How does a binder grip a surface that mixes greasy side chains with bare backbone? The first calls for close nonpolar packing, while the second needs well-aimed hydrogen bonds to replace the water it loses. That is the problem at this site on a TlpA family protein disulfide reductase from an Elusimicrobiota bacterium. The structures and binding effects described here are plausible, but all are computed, not measured.

Target sequence: MKKIISILLLLTTIACAQTKKQKETSLKYIDFELPILNSTESFKLSSIVGQKVVLLNFWATWCPYCVKEVPDLKAVYEKYKDKGLEIVAVNIGETNKEVANFVEAKEIKYKVVLDQKAQVARMYGVRGIPTNFLIGLDGNIIFAGYTMPDEKIIEEDLPKEQNSKTKKSTKERR

Starting nanobody sequence: EVQLVESGGGVVQPGGSLRLSCVASRIIYDFAFMAWYRQTPGNQRDWLATILGESRIDYADSVKGRFTVSRDNAKNTVYLQMNSLRPEDTALYYCRDFTEGYWGQGTLVTVSS

In silico complex, binder last:
């Protein structure tokens, strides 16, 4: 019995030390490149990951819950666009003309990209919309849901350079 | 609020198997976005596996091929099937809700000869 206990303590100590040497594994974003709405240029997600926190929003103009979410997306964009947040709204399966008309009518100012063949949606496993992902500065997916992330979650991962508050100790995201 | 409760931990020999369960105390609207983590003393929690929505399942390289995550929505339960267990899998195992950020209390897995 004492020998077994001693062996368990040793194994626990070795496992703990080995864990300290290993880097944590994390769920990473999947890079993509898509046409930008009303542009001849494309957007590549990796061009901003590492510099900004990214709210990746999968949506369509015919989706009632997506439409209902637009005012909240606009409010979050206005509040955080100069604090290190980027919103990338990935439109699924619609043409530039269809999306452009909607974007103009709703006065959407955040970035919209066209996933006309739903390729990026499939890469992300998106079946239902809206679906939102939050990608932290380190490229980890830190939120996924059928709703928008709480602003507290967004704020915790924003760049902490100037006058940013200390990270809150939480039960959450790491 | 919502409580996540892990169960199924225990002591097992190397090469053995365990199945962990994570049960929500009530129906979570976004229960489809769940993950498993583990933690050894003095370290941060390490991500192991995630179910993202209906069709995406991801595994950390350290457990791919040995661990399988699955879900039973009728029971508000996510499972972690752990096979070919090794001493380095000894840890406190947690489930997490990716949408609201809830964590379970953890269930201990000890792999020892």
């Amino acid at each position: 019995m004492k020998k077994i206990i001693s062996i368990l303590l040793l194994l626990t100590t070795i496992a703990c030390a080995q864990t300290k040497k290993q880097k944590e594994t994390s769920l990473k974003y999947i890079d993509f490149e898509l046409p930008i709405l009303n542009s001849t240029e494309s957007f590549k997600l990796s061009s901003i990951v590492g510099q900004k926190v990214v709210l990746l929003n999968f949506w369509a103009t015919w989706c009632p819950y997506c439409v209902k979410e637009v005012p909240d997306l606009k409010a979050v964009y206005e509040k955080y666009k100069d604090k290190g947040l980027e919103i990338v709204a990935v439109n699924i399966g619609e043409t530039n003309k269809e999306v452009a008309n909607f974007v103009e009518a709703k006065e959407i100012k955040y970035k919209v990209v066209l996933d006309q063949k739903a390729q990026v949606a499939r890469m992300y496993g998106v079946r239902g919309i809206p679906t939102n992902f939050l990608i932290g500065l380190d490229g980890n997916i830190i939120f996924a849901g059928y709703t928008m992330p709480d602003e507290k979650i967004i704020e915790e991962d924003l760049p902490k350079e100037q006058n940013s508050k200390t990270k809150k100790s939480t039960k959450e995201r790491r | 609020e919502v409580q996540l409760v892990e169960s199924g931990g225990g002591v097992v020999q190397p090469g053995g198997s365990l199945r962990l369960s994570c049960v929500a105390s009530r129906i979570i609207y976004d229960f489809a976005f769940m993950a498993w983590y583990r933690q050894t003393p003095g370290n941060q929690r390490d991500w192991l596996a995630t179910i993202l929505g209906e069709s995406r399942i991801d595994y950390a390289d350290s457990v791919k091929g040995r661990f399988t995550v699955s879900r039973d929505n009728a029971k508000n339960t996510v499972y972690l099937q752990m096979n070919s267990l090794r001493p380095e899998d000894t840890a406190l195992y947690y489930c997490r809700d990716f949408t609201e950020g809830y964590w379970g209390q953890g269930t201990l897995v000890t792999v020892s000869s």

Residues are numbered sequentially along each chain, not by an antibody scheme. Initially, the binder's CDR1 loop lies against target Ala144 to Tyr146, CDR2 reaches target Leu27 and Tyr124 to Arg127, and CDR3 meets target Leu27, Ile142 and Ala144. Each candidate is made from, and compared with, the best design so far, called the current lead.

What happens with R56V in CDR2 and F98W in CDR3?

Result: Predicted binding is greatly reduced. In the starting design, binder Arg56 rests on target Ile30 and Tyr124, and binder Phe98 on target Leu27 and Ile142. The candidate has no reliable pose. Valine may be too short or tryptophan too bulky, and the starting design remains the current lead.

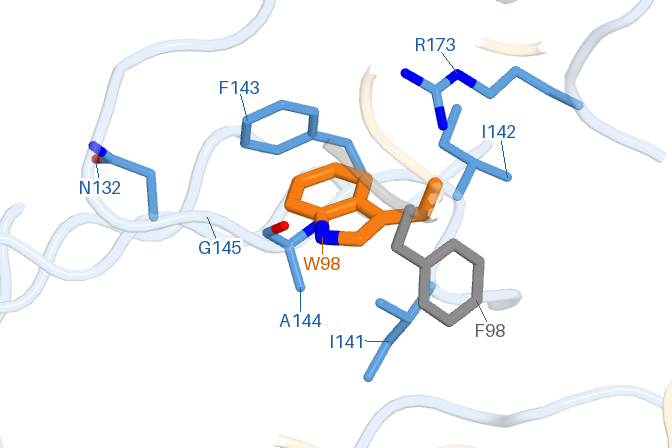
F98W laid onto the earlier pose near target Ile141 to Gly145, with the old side chain gray, the new one orange and target residues blue. Only one of the repeated predictions is pictured each time, with dashes for its possible hydrogen bonds; a bond that most other predictions lack is treated as absent in the text.

How do R96N and F98Y, both in CDR3, fare?

Result: The candidate ranks far worse and is dropped. Binder Arg96 only grazes target Ile142, while tyrosine adds a hydroxyl to a ring with nonpolar neighbours. That hydroxyl could be costly to bury, but without a settled pose the edits cannot be told apart.

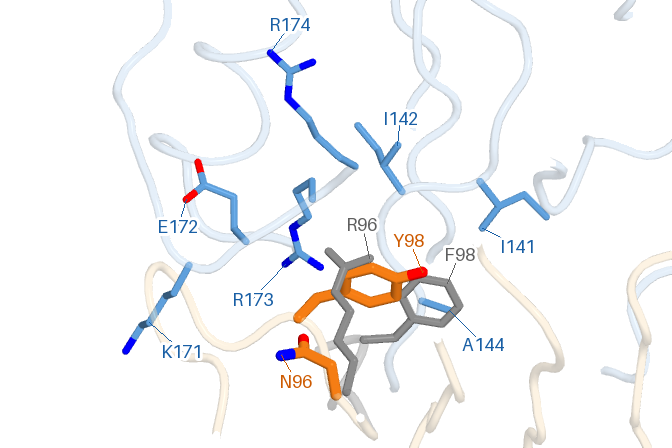
F98Y and R96N laid onto the earlier pose near target Ile141, Ile142 and Ala144.

What about D58L in CDR2 with F98M?

Result: Predicted binding is greatly improved, and this becomes the current lead. Binder Met98 keeps target Leu27, trades Ile142 for Ile141 and forms a backbone hydrogen bond with target Ala144. Its flexibility may let the backbones approach. Binder Leu58 only brushes target Leu27, but removes the charge that aspartate holds against it.

The pose also shifts. Binder Tyr29 gains target Tyr146, binder Leu52 moves from target Leu27 to Phe133, and binder Arg56 leaves target Tyr124 to hydrogen-bond with the Met123 backbone.

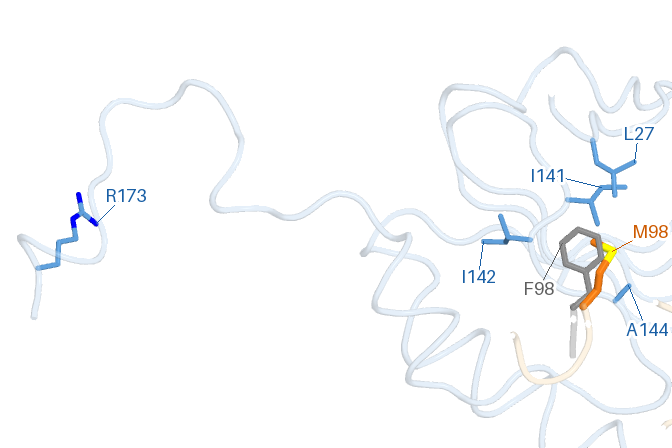
F98M with target Leu27, Ile141, Ile142 and Ala144.

What follows from Y29N and F33P in CDR1?

Result: The pair is predicted to be very harmful and is not kept. In the current lead, binder Tyr29 covers target Gly145 and Tyr146, and binder Phe33 spans target Thr131 and Ala144 to Tyr146. Both rings go, proline may distort the loop, and no dependable pose remains.

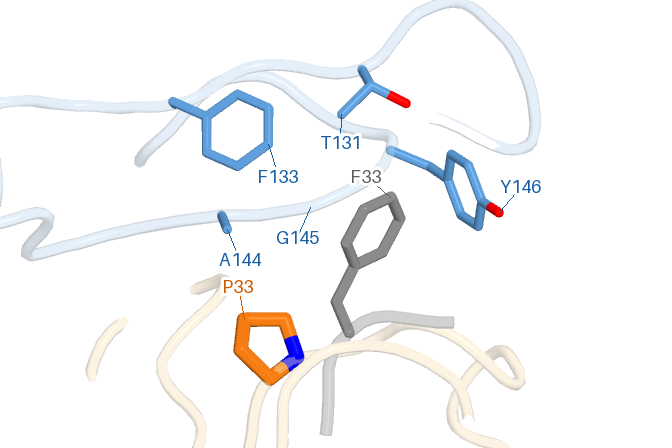
F33P with target Thr131, Phe133 and Ala144 to Tyr146.

How does CDR1 respond to A32F and F33L?

Result: The modelled interface deteriorates sharply, so the current lead stays. Binder Ala32 only skims target Tyr146, and a ring there may not fit. Leucine at 33 is still nonpolar but lacks phenylalanine's flat face, which probably suits the exposed surface at target Gly145. The model cannot place this candidate with confidence.

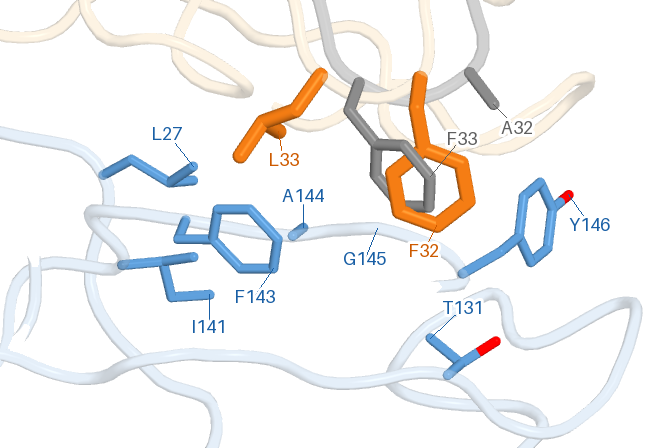
F33L and A32F with target Thr131 and Phe143 to Tyr146.

What is the effect of Y29F in CDR1 and S55T in CDR2?

Result: The candidate ranks worse and is set aside. Binder Thr55 preserves serine's hydrogen bond to the target Gly125 backbone and its contact with target Arg127. The pose shifts, however, and binder Phe29 loses tyrosine's steady hold on target Gly145 and Tyr146. The missing hydroxyl may matter, though threonine could also cause the shift.

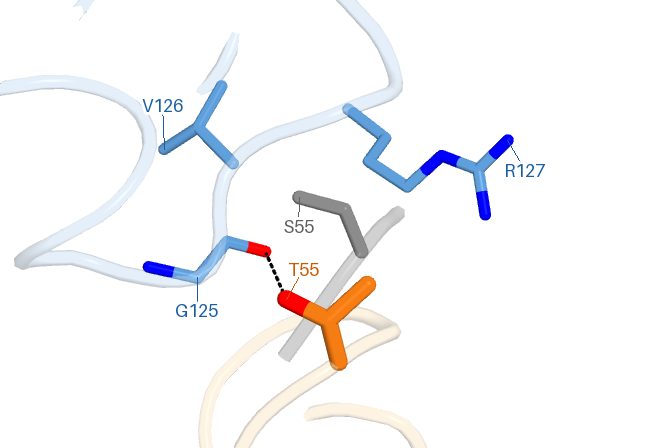
S55T with target Gly125, Val126 and Arg127.

Where do M98F and T99M in CDR3 take the design?

Result: It is much less likely to bind, by the model, and both edits are discarded. Binder Thr99 lies on target Phe143 and hydrogen-bonds to the Ala144 backbone, whereas methionine has no hydroxyl to offer. No firm pose emerges. Since the starting design accommodates Phe98, losing threonine is the likelier cause.

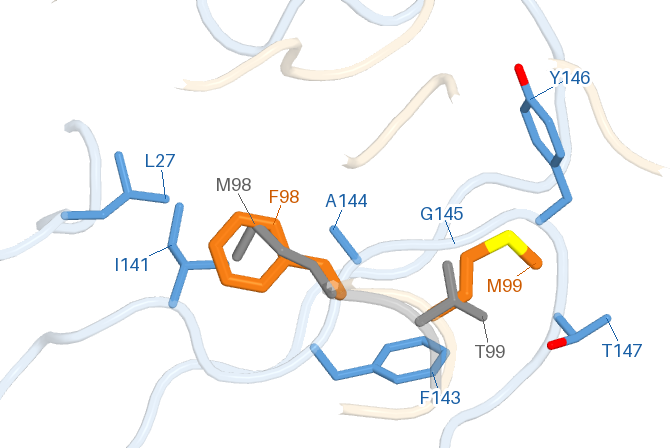
M98F and T99M with target Leu27, Ile141 and Phe143 to Tyr146.

What do F33Y in CDR1 and L52D in CDR2 do?

Result: Predicted binding is sharply reduced, and neither edit is kept. Binder Leu52 sits against target Tyr124 and Phe133, an unpromising place for aspartate's charge. Tyrosine also brings a hydroxyl into the patch that binder Phe33 covers. Either could explain the lack of a credible pose.

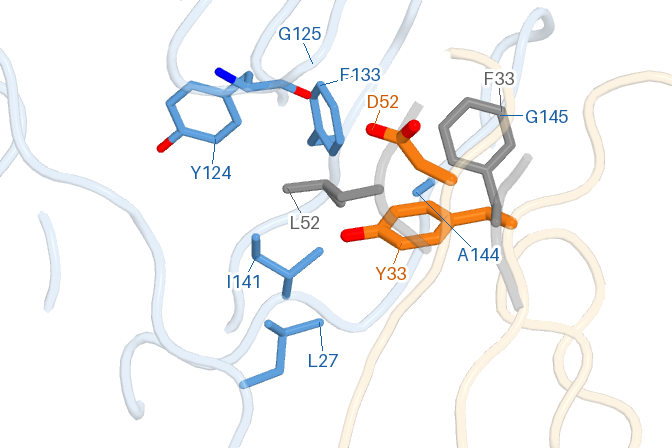
F33Y and L52D laid onto the earlier pose near target Tyr124, Phe133, Ala144 and Gly145.

And F33A together with S55R?

Result: This candidate ranks far below the current lead, which stands. Alanine probably leaves a gap where binder Phe33 covers target Ala144 to Tyr146. Arginine replaces the hydrogen-bonding binder Ser55 and may be repelled by target Arg127. With no reliable pose, both explanations are tentative.

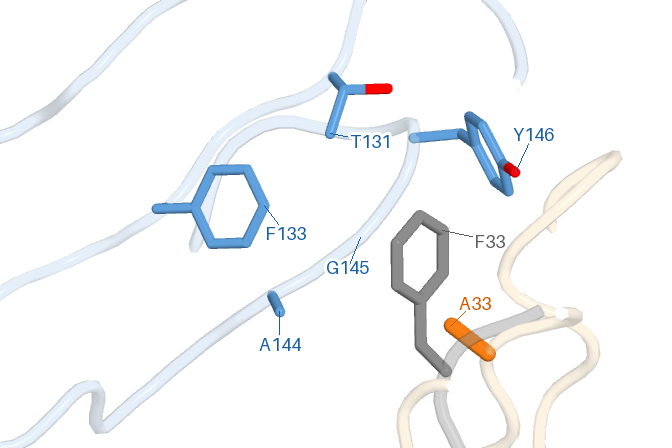
F33A with target Thr131, Phe133 and Ala144 to Tyr146.

What comes of R56Q in CDR2 and G101Q in CDR3?

Result: The modelled interface improves, making this the current lead. Binder Gln56 keeps arginine's hydrogen bond to the target Met123 backbone and its contact with Gly125, without the charge. Where glycine has no steady contact, binder Gln101 hydrogen-bonds to the target Ile142 backbone and leans on Ile153.

Binder Arg96 now bonds to the Ile142 backbone too, binder Ala32 settles on target Tyr146, and binder Thr99 reaches target Gly145. The new contacts suggest that Gln101 helps, although it is not tested alone.

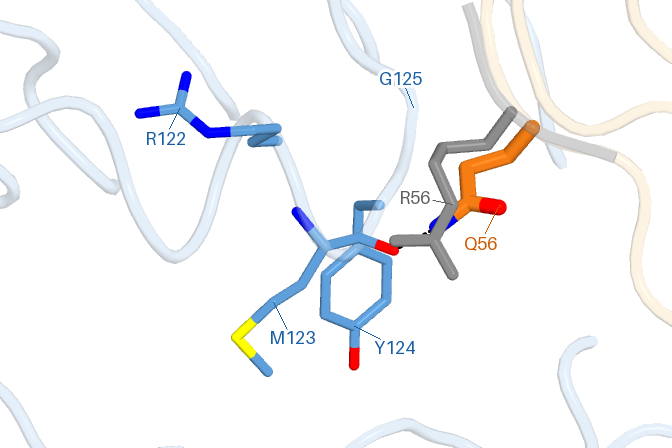
R56Q with target Arg122 to Gly125.

How do L58K in CDR2 and M98L compare?

Result: The design is less likely to bind, by the model, and is passed over. Binder Leu98 retains the backbone bond with target Ala144 but loses methionine's packing on target Leu27 and Ile141, perhaps because its branched side chain has less reach. Binder Lys58 lies closer to Leu27 than leucine does, but brings a charge. The Ala32 contact with target Tyr146 and the Arg96 bond to target Ile142 also disappear.

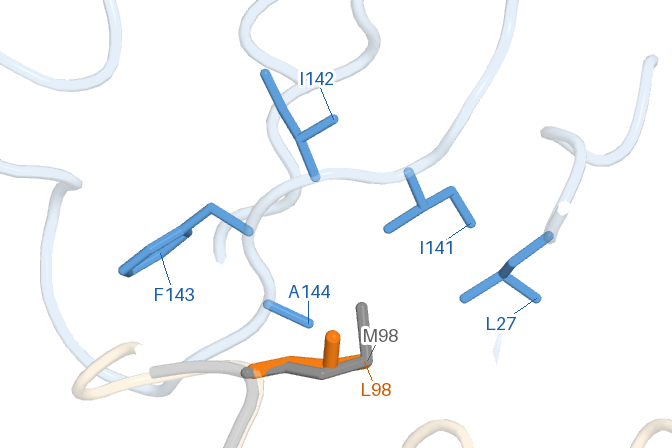
M98L with target Leu27 and Ile141 to Ala144.

What changes with F33M in CDR1 and E54Q in CDR2?

Result: These edits are predicted to be strongly harmful and are left behind. Binder Glu54 shares a backbone bond with target Gly125, lies against Arg127 and hydrogen-bonds to Tyr146. Glutamine removes its negative charge beside that arginine, while methionine removes the binder Phe33 ring. The pose becomes too uncertain to separate these losses.

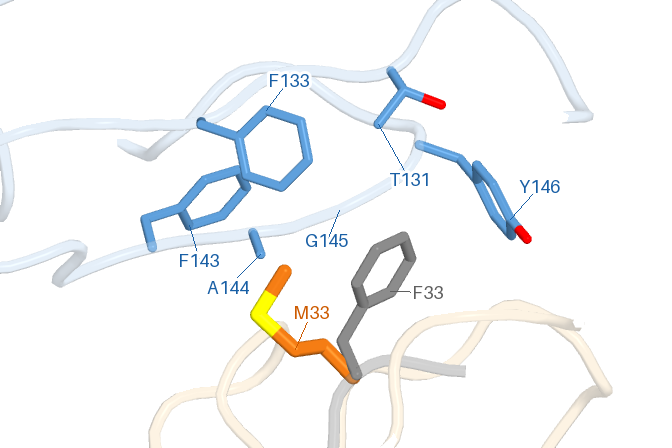
F33M laid onto the earlier pose near target Thr131, Phe133 and Phe143 to Tyr146.

What does CDR2 make of G53A and S55F?

Result: Predicted binding is improved, and the current lead takes on both edits. Binder Gly53 hardly reaches target Gly125, whereas alanine nestles against Gly125 and Val126. Binder Phe55 gives up serine's hydrogen bond and lies on target Gly125 and Arg127. Added packing seems to outweigh the lost bond, plausibly because a ring suits arginine's long, flat-ended side chain.

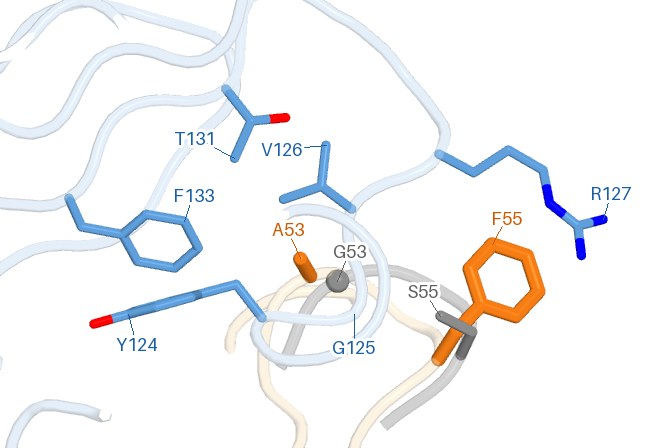
G53A and S55F with target Tyr124 to Arg127.

What if A53G is combined with M98F?

Result: The candidate ranks worse, so Ala53 and Met98 stay. Binder Gly53 merely brushes target Tyr124 and Gly125. Binder Phe98 touches target Leu27 and Ala144 but loses Ile141 and the backbone bond, and binder Ala32 leaves target Tyr146. Binder Phe33 gains target Phe133 and binder Glu54 engages target Gly125 and Arg127, apparently without making up the difference.

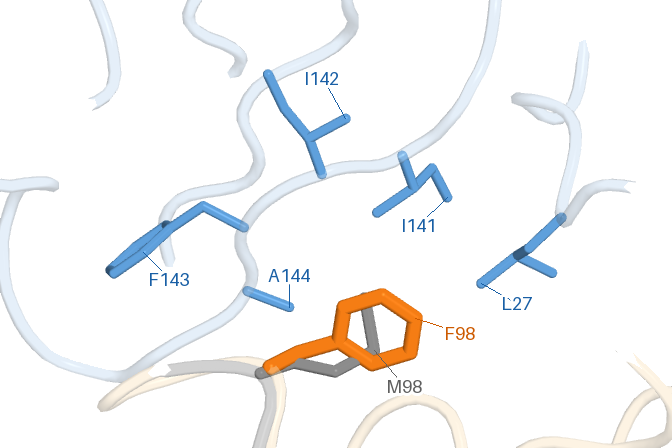
M98F with target Leu27 and Ile141 to Ala144.

How does the pairing of Q56R and M98V turn out?

Result: Predicted binding is heavily reduced, and the pair is rejected. No trustworthy pose is found. Arginine at binder position 56 makes the same bond to target Met123 as glutamine in earlier designs, so suspicion falls on valine, which may be too short to bridge target Leu27 and Ile141.

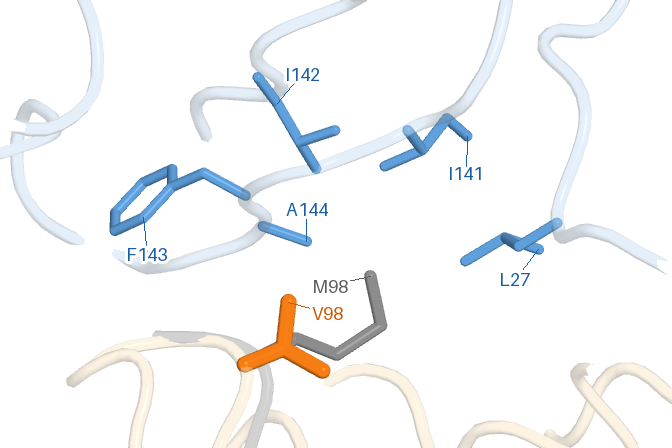
M98V with target Leu27 and Ile141 to Ala144.

What happens in CDR2 with L52W and F55Y?

Result: The modelled interface deteriorates, and the current lead holds. Binder Trp52 keeps target Phe133 and trades Ile141 for Leu27 and Ala144, while binder Tyr55 keeps target Arg127 but loses Gly125. Binder Gln56 gains Gly125, yet binder Ala53 lifts off target Gly125 and Val126, and binder Tyr29 off target Tyr146. The extra bulk may prop the surfaces apart.

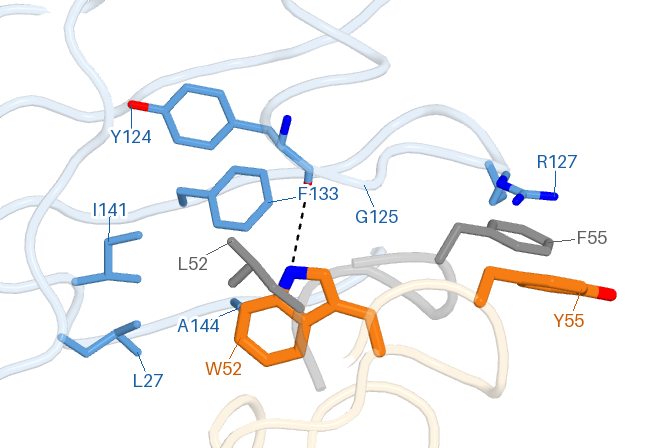
L52W and F55Y with target Leu27, Gly125, Arg127, Phe133, Ile141 and Ala144.

What do R96T and Q101V bring to CDR3?

Result: By the model, the candidate is far less likely to bind, and it is not adopted. Binder Arg96 and Gln101 both hydrogen-bond to the target Ile142 backbone. Threonine is probably too short to do so, and valine's side chain cannot. No stable placement is predicted.

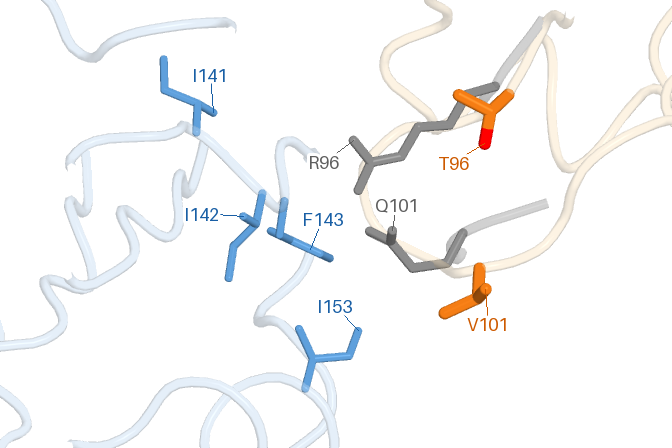
Q101V and R96T laid onto the earlier pose near target Ile141 to Phe143 and Ile153.

How do Y29F and F33M in CDR1 perform?

Result: The pair ranks far worse and is dropped. It alters binder Tyr29, on target Tyr146, and binder Phe33, on target Thr131 and Ala144 to Tyr146, leaving no convincing pose. An earlier candidate with Y29F still has a pose, whereas neither with F33M does, which points to the loss of Phe33.

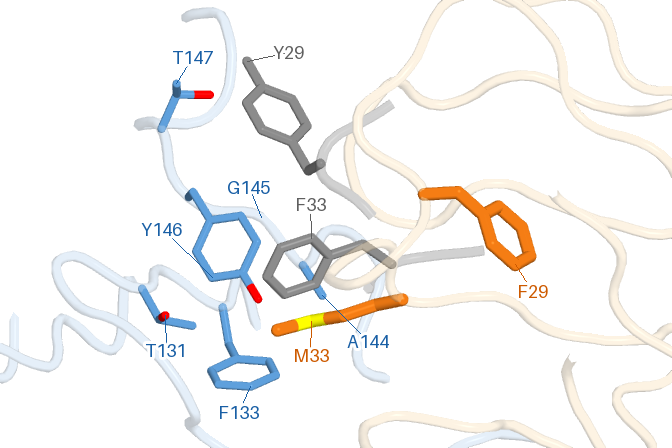
F33M and Y29F with target Thr131, Phe133 and Ala144 to Thr147.

Which design comes out best overall?

The design carrying G53A, S55F, R56Q, D58L, F98M and G101Q ranks far better than the start, and its interface is predicted with confidence.

Final nanobody sequence: EVQLVESGGGVVQPGGSLRLSCVASRIIYDFAFMAWYRQTPGNQRDWLATILAEFQILYADSVKGRFTVSRDNAKNTVYLQMNSLRPEDTALYYCRDMTEQYWGQGTLVTVSS

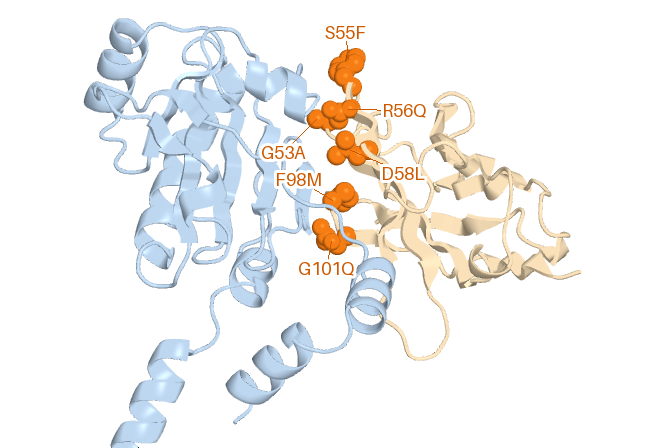
The final complex, with the target pale blue, the binder pale orange and side chains that differ from the start as orange spheres.

What does this target want from a binder?

The predictions favor nonpolar packing alongside hydrogen bonds to exposed backbone, although paired edits make each position's role an inference. In CDR3, they favor flexible Met98 against target Leu27 and Ile141, Thr99 bonding to target Ala144, and long polar donors at 96 and 101 for the target Ile142 backbone. In CDR1, they favor Phe33 across target Ala144 to Tyr146, flanked by Tyr29 and small Ala32.

In CDR2, the preferred side chains are Leu52 on target Phe133, Ala53 on target Gly125 and Val126, Phe55 on target Arg127, and Gln56 bonding to target Met123. Binder Leu58, Thr50 and framework Trp47 surround target Leu27.

The predictions argue against replacing Phe33, since every candidate that does so ranks far worse. They also discourage branched or aromatic side chains at 98, charge or extra bulk at 52, charge at 58, and removing the CDR3 side chains that bond to the target's backbone.